Changing a nanobody's interface with an archaeal HEPN domain protein

A glutamate projects from a helix of the target, a HEPN domain-containing protein from the DPANN group of archaea, with hydrophobic side chains beside it. In the starting design, the nanobody's CDR2 loop wrapped around this glutamate, while CDR3 reached an arginine on another helix. All structures and binding outcomes here come from computation, and none was measured.

Target sequence: MPTSTDFLKAKDNATQKYEGARHLLNVTFPTVKDPKLLLGVIDNLVCSMEHSIEAILIYERLLRFVPVYSNDPKSQFNMFRQKSMNRNNISPKYVNLYLELKDILELHKKSPMAFQRGNKFVICNKDYMLKTLSINDIKDFLAQTKEFLDISEKVISKYGQENKNI

Starting nanobody: QVQLVESGGGLVQPGGSLRLSCAASGFTLTEFGMYWVRQAPGKGPEWLSHMTAVIGLTKYTDSVKGRFTISRDNAKNTLYLQMNSLKPDDTAVYYCVAKDYGPEIKYYWGQGTQVTVSS

The two are predicted to dock like this:
């Protein structure tokens, strides 16, 4: 059975991954200028969103707002989408971003064709047209991931309030 | 409240071009994955093209790759399909479809627009 320590640890992990992505983008990339670092940014953002989902689900499982679920990321994502998202009025834009960033990472694993052209990062695969991402696009992904991290903190911060009457 | 209205269909000669439009209301195009689907007489639906909601990644079936281009104008909340080098086999009703990733995955269909390619 999960405890309050478990969802606080998941939230801390989400924060650490977000801060890792921010550092890669704002400090490391300008110095090293390797476009593969931008995939590292995306990977850290995906991990941050996964830990944010995990934190919300552990919290809601302790309160019995969600049924028992498997701990694998796919089962966590499905439970979050089916139950927690509407309960907490969370915009579907974060789910869409999460899935699309995962698609980028999976496509790169299978067909490692990514290169820089000027100030833009180019992604290709056989089933998707070539997509060009700017640094500003990635900064927007960072900002949206921060919004989702803050949403997860707001959800789990209710813990003491909802337990007072026990 | 989600509505999709296709337009721009018609009669065109082989080798010609058409641009289909899909006006969306009740949602913002960046909230849902968007598709173009066609259905020829006596055949099942064929899912031609996809554009992902946030990033706008695009995908095409082999039969239209290189001839058709999906695009959107977020300011007009409108999805497009540019169809070039049209063939008689492209004759079908063309639908705009939106995929909602809510608690229950739902597909919203427009009414369709007829495209006829013949001499």
């Amino acid at each position: 059975m999960p405890t309050s320590t478990d969802f606080l640890k998941a939230k801390d992990n989400a924060t650490q991954k977000y801060e890792g992505a921010r550092h890669l983008l704002n400090v490391t990339f300008p110095t090293v200028k390797d476009p593969k670092l931008l995939l590292g940014v995306i990977d850290n953002l995906v991990c941050s969103m996964e830990h944010s989902i995990e934190a919300i689900l552990i919290y809601e499982r302790l309160l019995r707002f969600v049924p028992v679920y498997s701990n694998d990321p796919k089962s966590q994502f499905n439970m979050f989408r089916q139950k927690s998202m509407n309960r907490n009025n969370i915009s579907p834009k974060y789910v869409n971003l999460y899935l699309e960033l995962k698609d980028i990472l999976e496509l790169h694993k299978k067909s490692p064709m990514a290169f820089q052209r000027g100030n833009k990062f180019v992604i290709c695969n056989k089933d998707y047209m070539l997509k060009t991402l700017s640094i500003n696009d990635i900064k927007d992904f960072l900002a949206q991931t921060k919004e989702f991290l803050d949403i997860s903190e707001k959800v789990i911060s209710k813990y003491g309030q909802e337990n007072k009457n026990i | 409240q989600v509505q999709l209205v296709e337009s721009g269909g018609g009669l065109v000669q082989p080798g010609g071009s058409l641009r289909l439009s899909c006006a969306a209301s009740g949602f913002t195009l960046t909230e849902f994955g968007m598709y173009w689907v066609r259905q020829a007489p006596g055949k099942g639906p064929e899912w031609l093209s996809h554009m992902t909601a946030v990033i706008g990644l695009t995908k095409y079936t082999d039969s239209v790759k290189g001839r058709f281009t999906i695009s959107r104008d977020n300011a007009k909340n409108t999805l497009y399909l540019q169809m070039n080098s049209l063939k008689p086999d492209d004759t079908a009703v063309y639908y705009c479809v939106a995929k909602d990733y809510g608690p229950e995955i739902k597909y919203y269909w427009g009414q369709g627009t007829q495209v006829t390619v013949s001499s």

Residues are numbered sequentially along each chain, without an antibody scheme, which makes that glutamate the target's Glu100. Every change was made in the nanobody, on the best design so far.

The first variant was Thr52Glu + Ile55Gln, in CDR2. Thr52 hydrogen-bonded to the target's Glu100. Ile55 lay against the target's Glu100, Ile104, Lys131 and Phe141, and its backbone bonded to Glu100 and Lys131. Predicted affinity fell sharply, and no reliable complex emerged. Placing an acid beside Glu100 and a polar group in a hydrophobic patch could each have been costly.

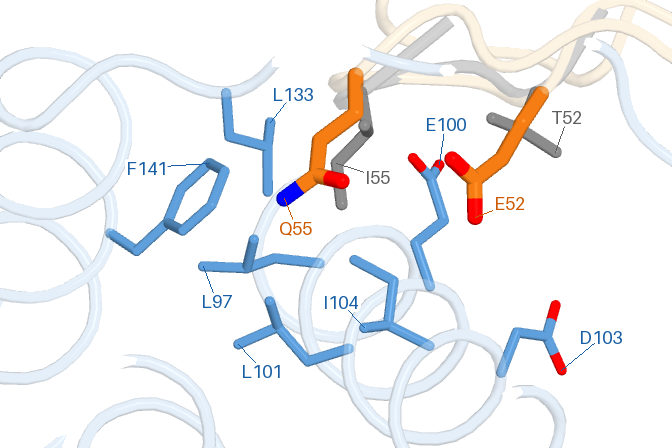
Ile55Gln and Thr52Glu, overlaid on the earlier pose near the target's Glu100, Ile104 and Phe141, with old side chains gray, new ones orange and target residues blue. Throughout, dashed lines are the polar contacts of just the one model drawn; the description keeps to bonds found in a majority of the models.

Ile55Tyr + Thr58Val + Tyr101Trp altered the same isoleucine, a threonine that grazed the target's Asp127, Tyr128 and Met129, and a CDR3 tyrosine resting on the target's Val95 and Leu99. The result was a large predicted loss, with no dependable placement. Either enlarged side chain may have crowded its site.

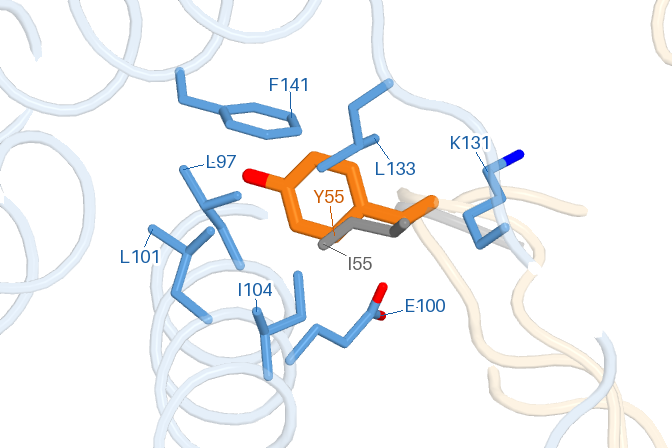
Ile55Tyr, overlaid on the earlier pose near the target's Leu97, Ile104 and Phe141.

Next came Thr52Gln + Pro103Leu. Thr52 was Glu100's partner, while Pro103 touched the target's Gln82 and Asn86 and bonded through its backbone to Arg81. This scored far below the starting design and left the pose uncertain. Glutamine can donate hydrogen bonds, but may be too long to replace threonine here.

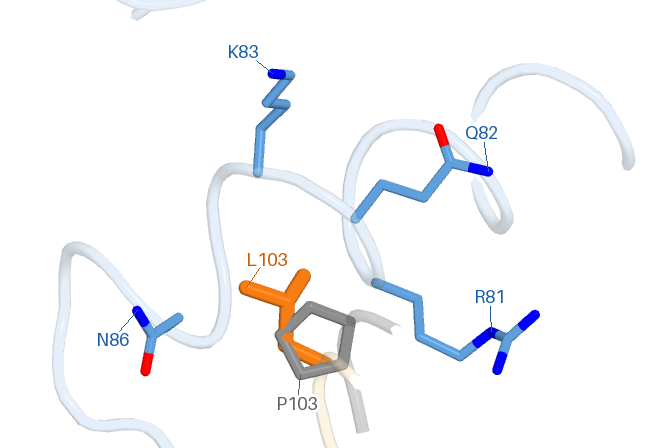
Pro103Leu beside the target's Arg81, Gln82 and Asn86.

Gly56Asp + Pro103Gln changed that proline and a glycine that brushed the target's Glu100 and Lys131. Predicted affinity was much lower, without a trustworthy pose. The aspartate might have repelled Glu100 or strained a turn suited to glycine.

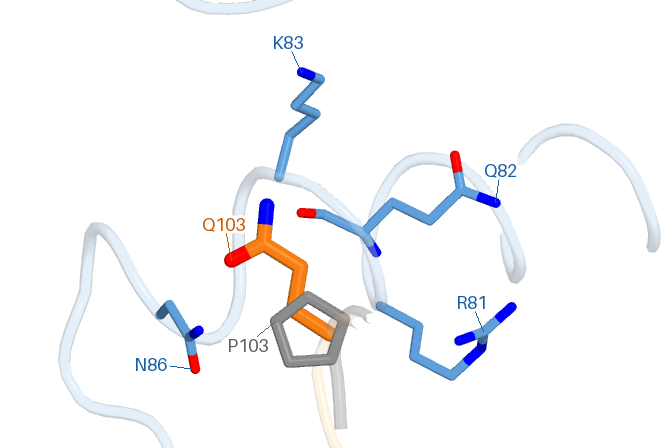
Pro103Gln, overlaid on the earlier pose near the target's Arg81, Gln82 and Asn86.

In Ala53Pro + Thr58Val + Pro103Gly, the newly varied position was Ala53, which touched the target's Asn96 and made a backbone bond to Glu100. Together the changes were predicted to be harmless, though no improvement, and were not kept. Pro53 retained the Asn96 contact but, having no backbone NH, lost the bond. Gly103 only skimmed the proline's former partners. Val58 settled against the target's Met129, perhaps compensating.

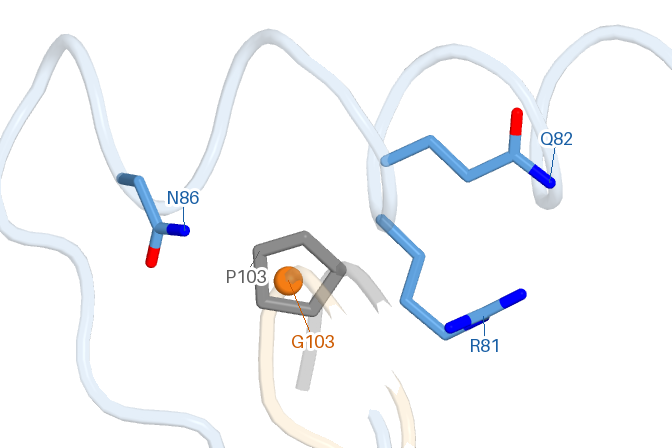
Pro103Gly beside the target's Arg81, Gln82 and Asn86.

Thr58Val + Gly102Asp + Ile105Leu combined the change near the target's Met129 with two at its Arg81, where Gly102 made a backbone bond and Ile105 a side-chain contact. Predicted affinity dropped steeply, and the nanobody could not be placed with confidence. Val58 had just been tolerated, so the CDR3 changes seem the likelier cause, despite aspartate's usual attraction to arginine.

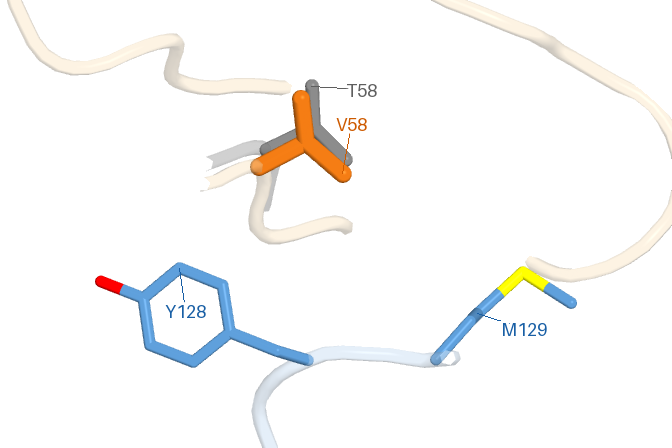
Thr58Val beside the target's Tyr128 and Met129.

Val54Lys + Lys59Asn + Gly102Arg followed. Val54 nestled against the target's Asn96, Leu97 and Glu100, bonding to the last through its backbone. Lys59 lay along the target's Asp127 and Tyr128, and Gly102 held Arg81. The set was predicted to be very harmful and gave no credible pose. A charge against Leu97, or one arginine facing another, could explain this.

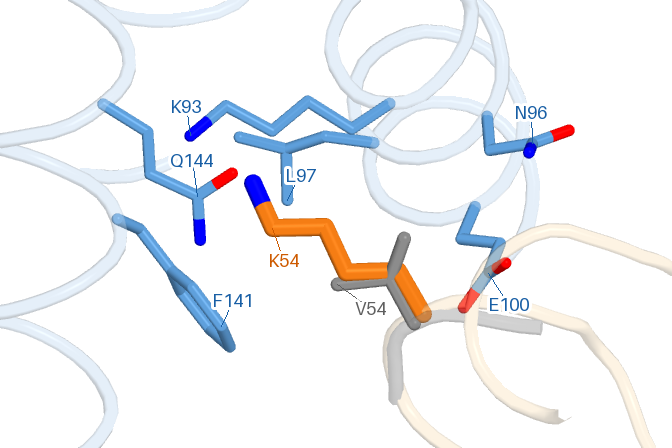
Val54Lys, overlaid on the earlier pose near the target's Asn96, Leu97 and Glu100.

Leu57Met + Thr58Ile changed a leucine lying against the target's Ile104, Tyr128 and Lys131, and the threonine that grazed Met129. Predicted affinity rose, and this became the best design so far. Met57 kept the leucine's contacts and added the target's Glu100, while Ile58 formed a backbone-to-backbone hydrogen bond with Met129. A flexible methionine and a strand-favoring isoleucine may have let the two chains lie closer.

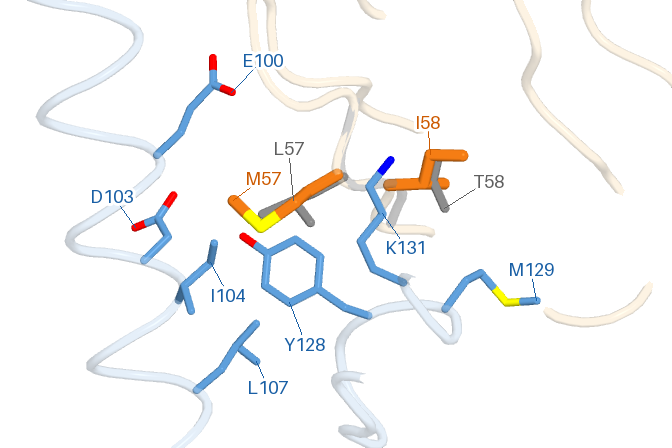
Leu57Met and Thr58Ile among the target's Glu100, Ile104, Tyr128 and Met129.

On that new background came Thr52Asp + Ile55Glu + Ile105Phe. Thr52 and Ile55 both bonded to the target's Glu100, and Ile105 leaned on its Arg81. A heavy predicted loss followed, with the binding mode unresolved. Two acids beside a glutamate would be expected to repel it.

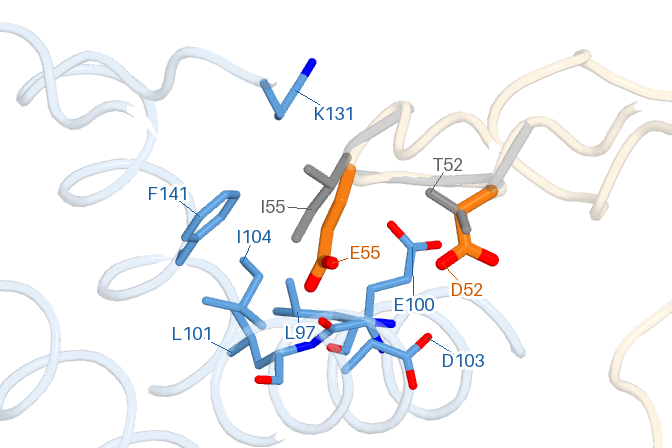
Ile55Glu and Thr52Asp, overlaid on the earlier pose near the target's Glu100, Asp103 and Phe141.

Tyr101Phe + Gly102Ser + Pro103Ser reworked CDR3. Tyr101 now touched the target's Phe77, Arg81, Val95 and Leu99, and the other two residues made backbone bonds to Arg81. Predicted affinity was lower. Phe101 lost the Val95 contact, yet both serines kept their Arg81 bonds and Ser103 added one to the target's Asn86. The contacts do not readily explain the decline.

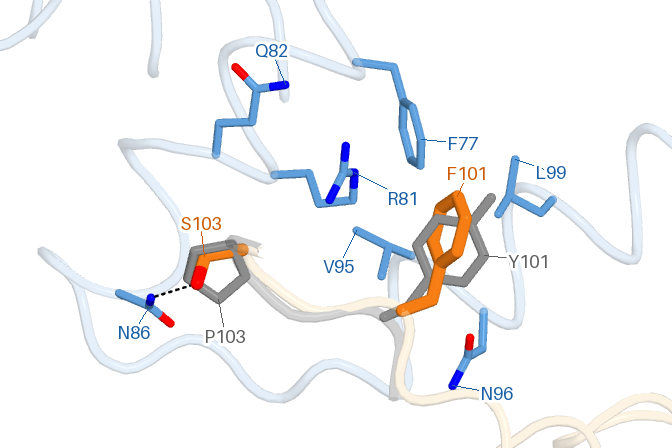
Tyr101Phe and Pro103Ser near the target's Phe77, Arg81, Asn86 and Leu99.

Val54Asp + Ile58Thr + Ile105Leu altered the valine against the target's Leu97 and Glu100, the isoleucine bonded to its Met129, and the one touching its Arg81. It scored far below the best design so far, with no convincing pose. Thr58 had been compatible with the starting complex, so an acid beside Glu100 is a stronger suspect, although Leu105 may have contributed.

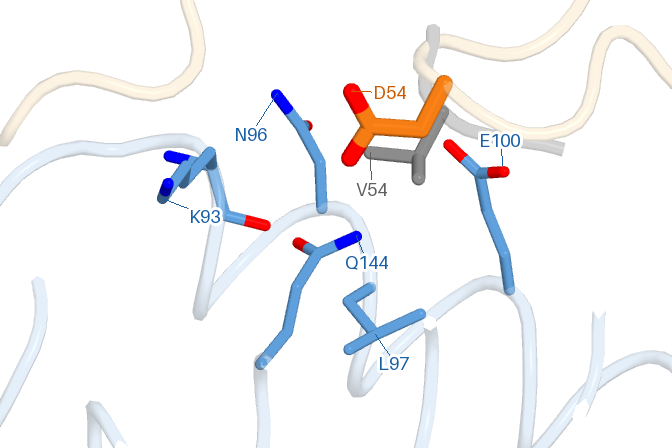
Val54Asp, overlaid on the earlier pose near the target's Asn96, Leu97 and Glu100.

Val54Pro + Ile55Gln + Tyr101Trp replaced two hydrophobic residues whose backbones bonded to the target's Glu100, plus the tyrosine by its Leu99. Predicted affinity plunged, and the pose was unreliable. Proline cannot donate a backbone hydrogen bond, but the other two changes had also appeared in large predicted losses.

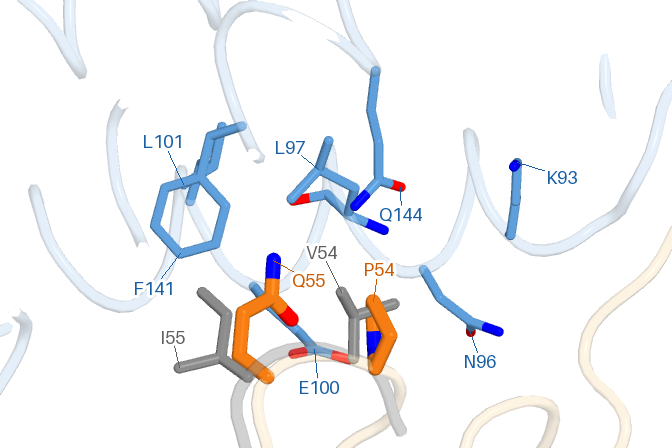
Ile55Gln and Val54Pro, overlaid on the earlier pose near the target's Leu97, Glu100 and Phe141.

Ile55Phe + Tyr101Ser + Gly102Glu involved the residues meeting the target's Phe141, Leu99 and Arg81, respectively. They were predicted to be strongly harmful, yielding no well-defined complex. Phenylalanine preserves hydrophobicity at 55, so its shape may have been the problem, or the cost may have come from CDR3.

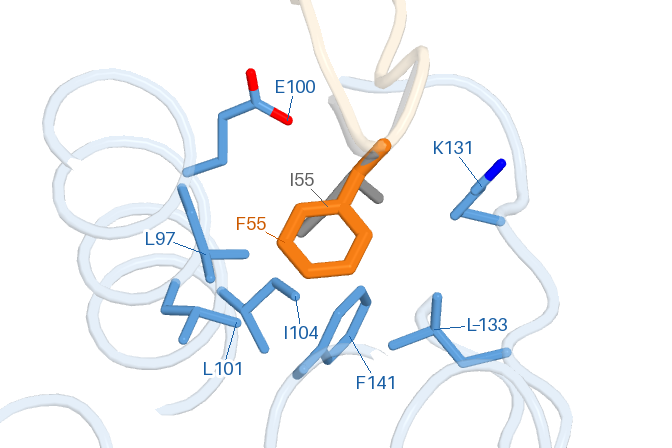
Ile55Phe, overlaid on the earlier pose near the target's Leu97, Ile104 and Phe141.

Glu31Asp + Val54Gly + Gly102Ser brought in CDR1, where Glu31's backbone bonded to the target's Asn96. Val54 covered the target's Leu97, and Gly102 bonded to Arg81. Predicted affinity was far lower, with no secure placement. Ser102 had been accommodated before, and stripping away the valine's hydrophobic contact is a plausible cause.

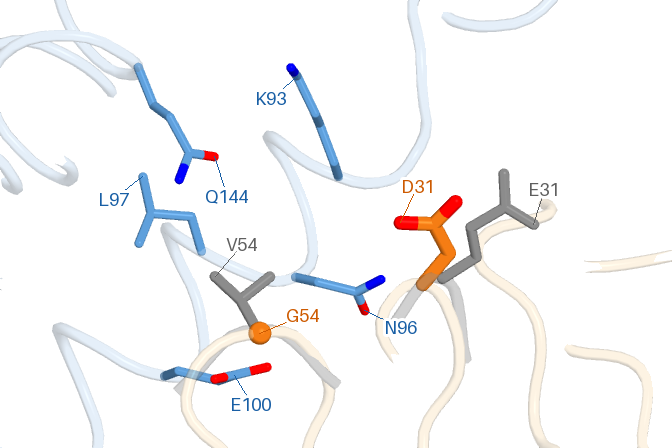
Val54Gly and Glu31Asp, overlaid on the earlier pose near the target's Lys93, Asn96 and Leu97.

Gly102His + Ile105Pro changed two residues in contact with the target's Arg81. The pair brought a large predicted loss and an uncertain pose. A bulky ring in place of glycine, or proline's constrained backbone, may have distorted CDR3.

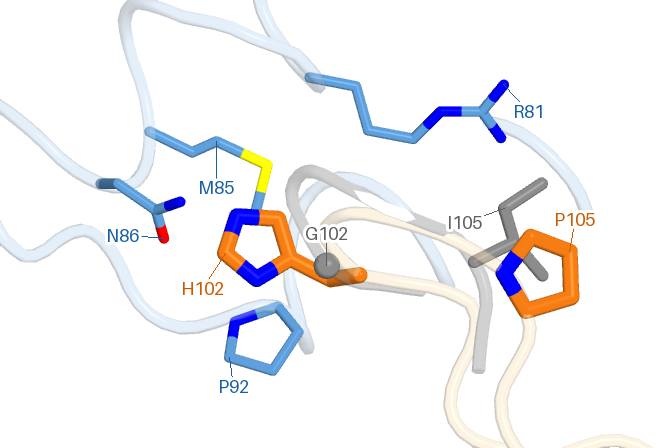
Gly102His and Ile105Pro near the target's Arg81, Met85 and Asn86.

Ile58Ala + Tyr101Gln shrank the residue bonded to the target's Met129 and removed the ring lying against its Phe77, Arg81, Val95 and Leu99. Predicted affinity was about unchanged, and the variant was set aside. Ala58 lost the bond and Gln101 made only light contacts, suggesting that neither the bond nor the ring was essential.

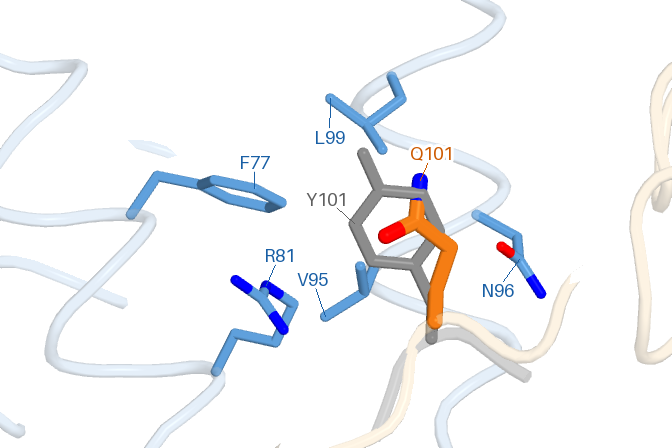
Tyr101Gln near the target's Phe77, Arg81, Val95 and Leu99.

Phe32Leu + Asp100Ile + Tyr101Met replaced that same tyrosine and two nanobody residues with no consistent target contact. Predicted affinity was much higher, making this the best design so far. The new side chains touched the target only lightly: Leu32 at Asn96, Ile100 at Pro92, and Met101 across the tyrosine's former patch. CDR1, however, engaged more fully. Thr30's backbone bonded to the target's Asn96, while Glu31 bonded to Ser91 and pressed against Pro92. The changes may have let the loops seat better, though no single one can take the credit.

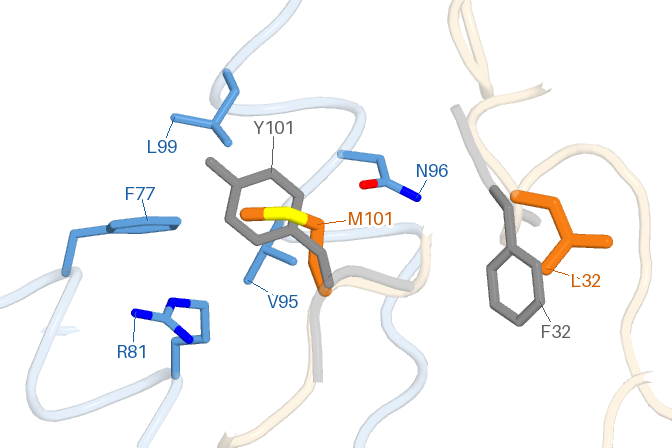
Tyr101Met and Phe32Leu near the target's Phe77, Val95, Asn96 and Leu99.

From there, Ile55Leu + Met57Gly altered the isoleucine against the target's Ile104 and Phe141 and the methionine against its Glu100 and Tyr128. Predicted affinity fell a long way, and no reliable pose remained. Glycine removes the side chain at 57 entirely, and even leucine may fit position 55 poorly.

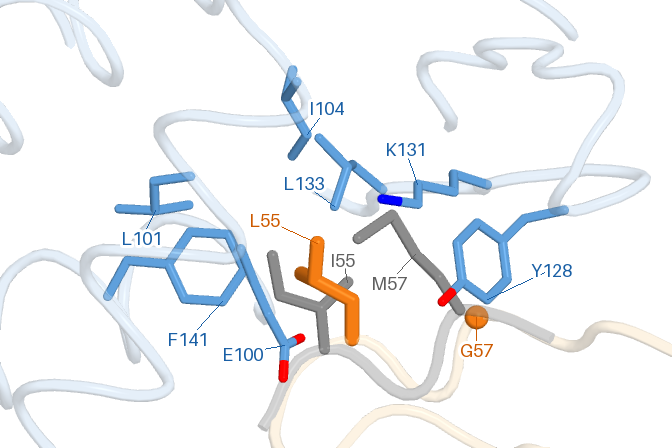
Ile55Leu and Met57Gly near the target's Glu100, Ile104, Tyr128 and Phe141.

The best design overall carried Phe32Leu + Leu57Met + Thr58Ile + Asp100Ile + Tyr101Met. Its predicted affinity was far above the start's, although its modelled interface was only moderately confident.

Final nanobody: QVQLVESGGGLVQPGGSLRLSCAASGFTLTELGMYWVRQAPGKGPEWLSHMTAVIGMIKYTDSVKGRFTISRDNAKNTLYLQMNSLKPDDTAVYYCVAKIMGPEIKYYWGQGTQVTVSS

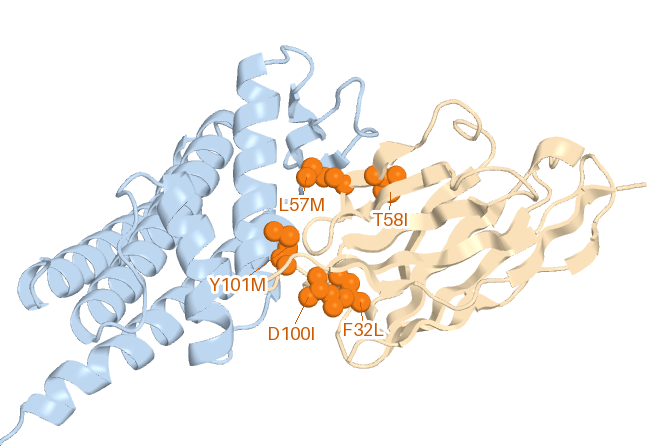
The whole final complex, with the target pale blue, the nanobody pale orange and the side chains that differ from the start as orange spheres.

For this target, the predictions favor a CDR2 that surrounds Glu100 with hydrogen bonds, from a small hydroxyl side chain at 52 and the backbone of 53 to 55. They favor branched hydrophobic residues beside it, with Val54 against the target's Leu97 and Ile55 against its Ile104 and Phe141. Methionine at 57 paired with isoleucine at 58 suits the stretch around the target's Tyr128 and Met129. In CDR3, Gly102, Pro103 and Ile105 meet the target's Arg81. The aliphatic set of Leu32, Ile100 and Met101 is favored as a group, accompanied by closer CDR1 contact with the target's Ser91, Pro92 and Asn96.

The predictions argue against acids near the target's Glu100 and bulky or charged residues at binder position 102. Every variant that altered binder position 52, 54, 55 or 105 brought a large predicted loss, though always alongside other changes, so these are positions to treat cautiously. Positions 58 and 101 appear to leave more room for exploration.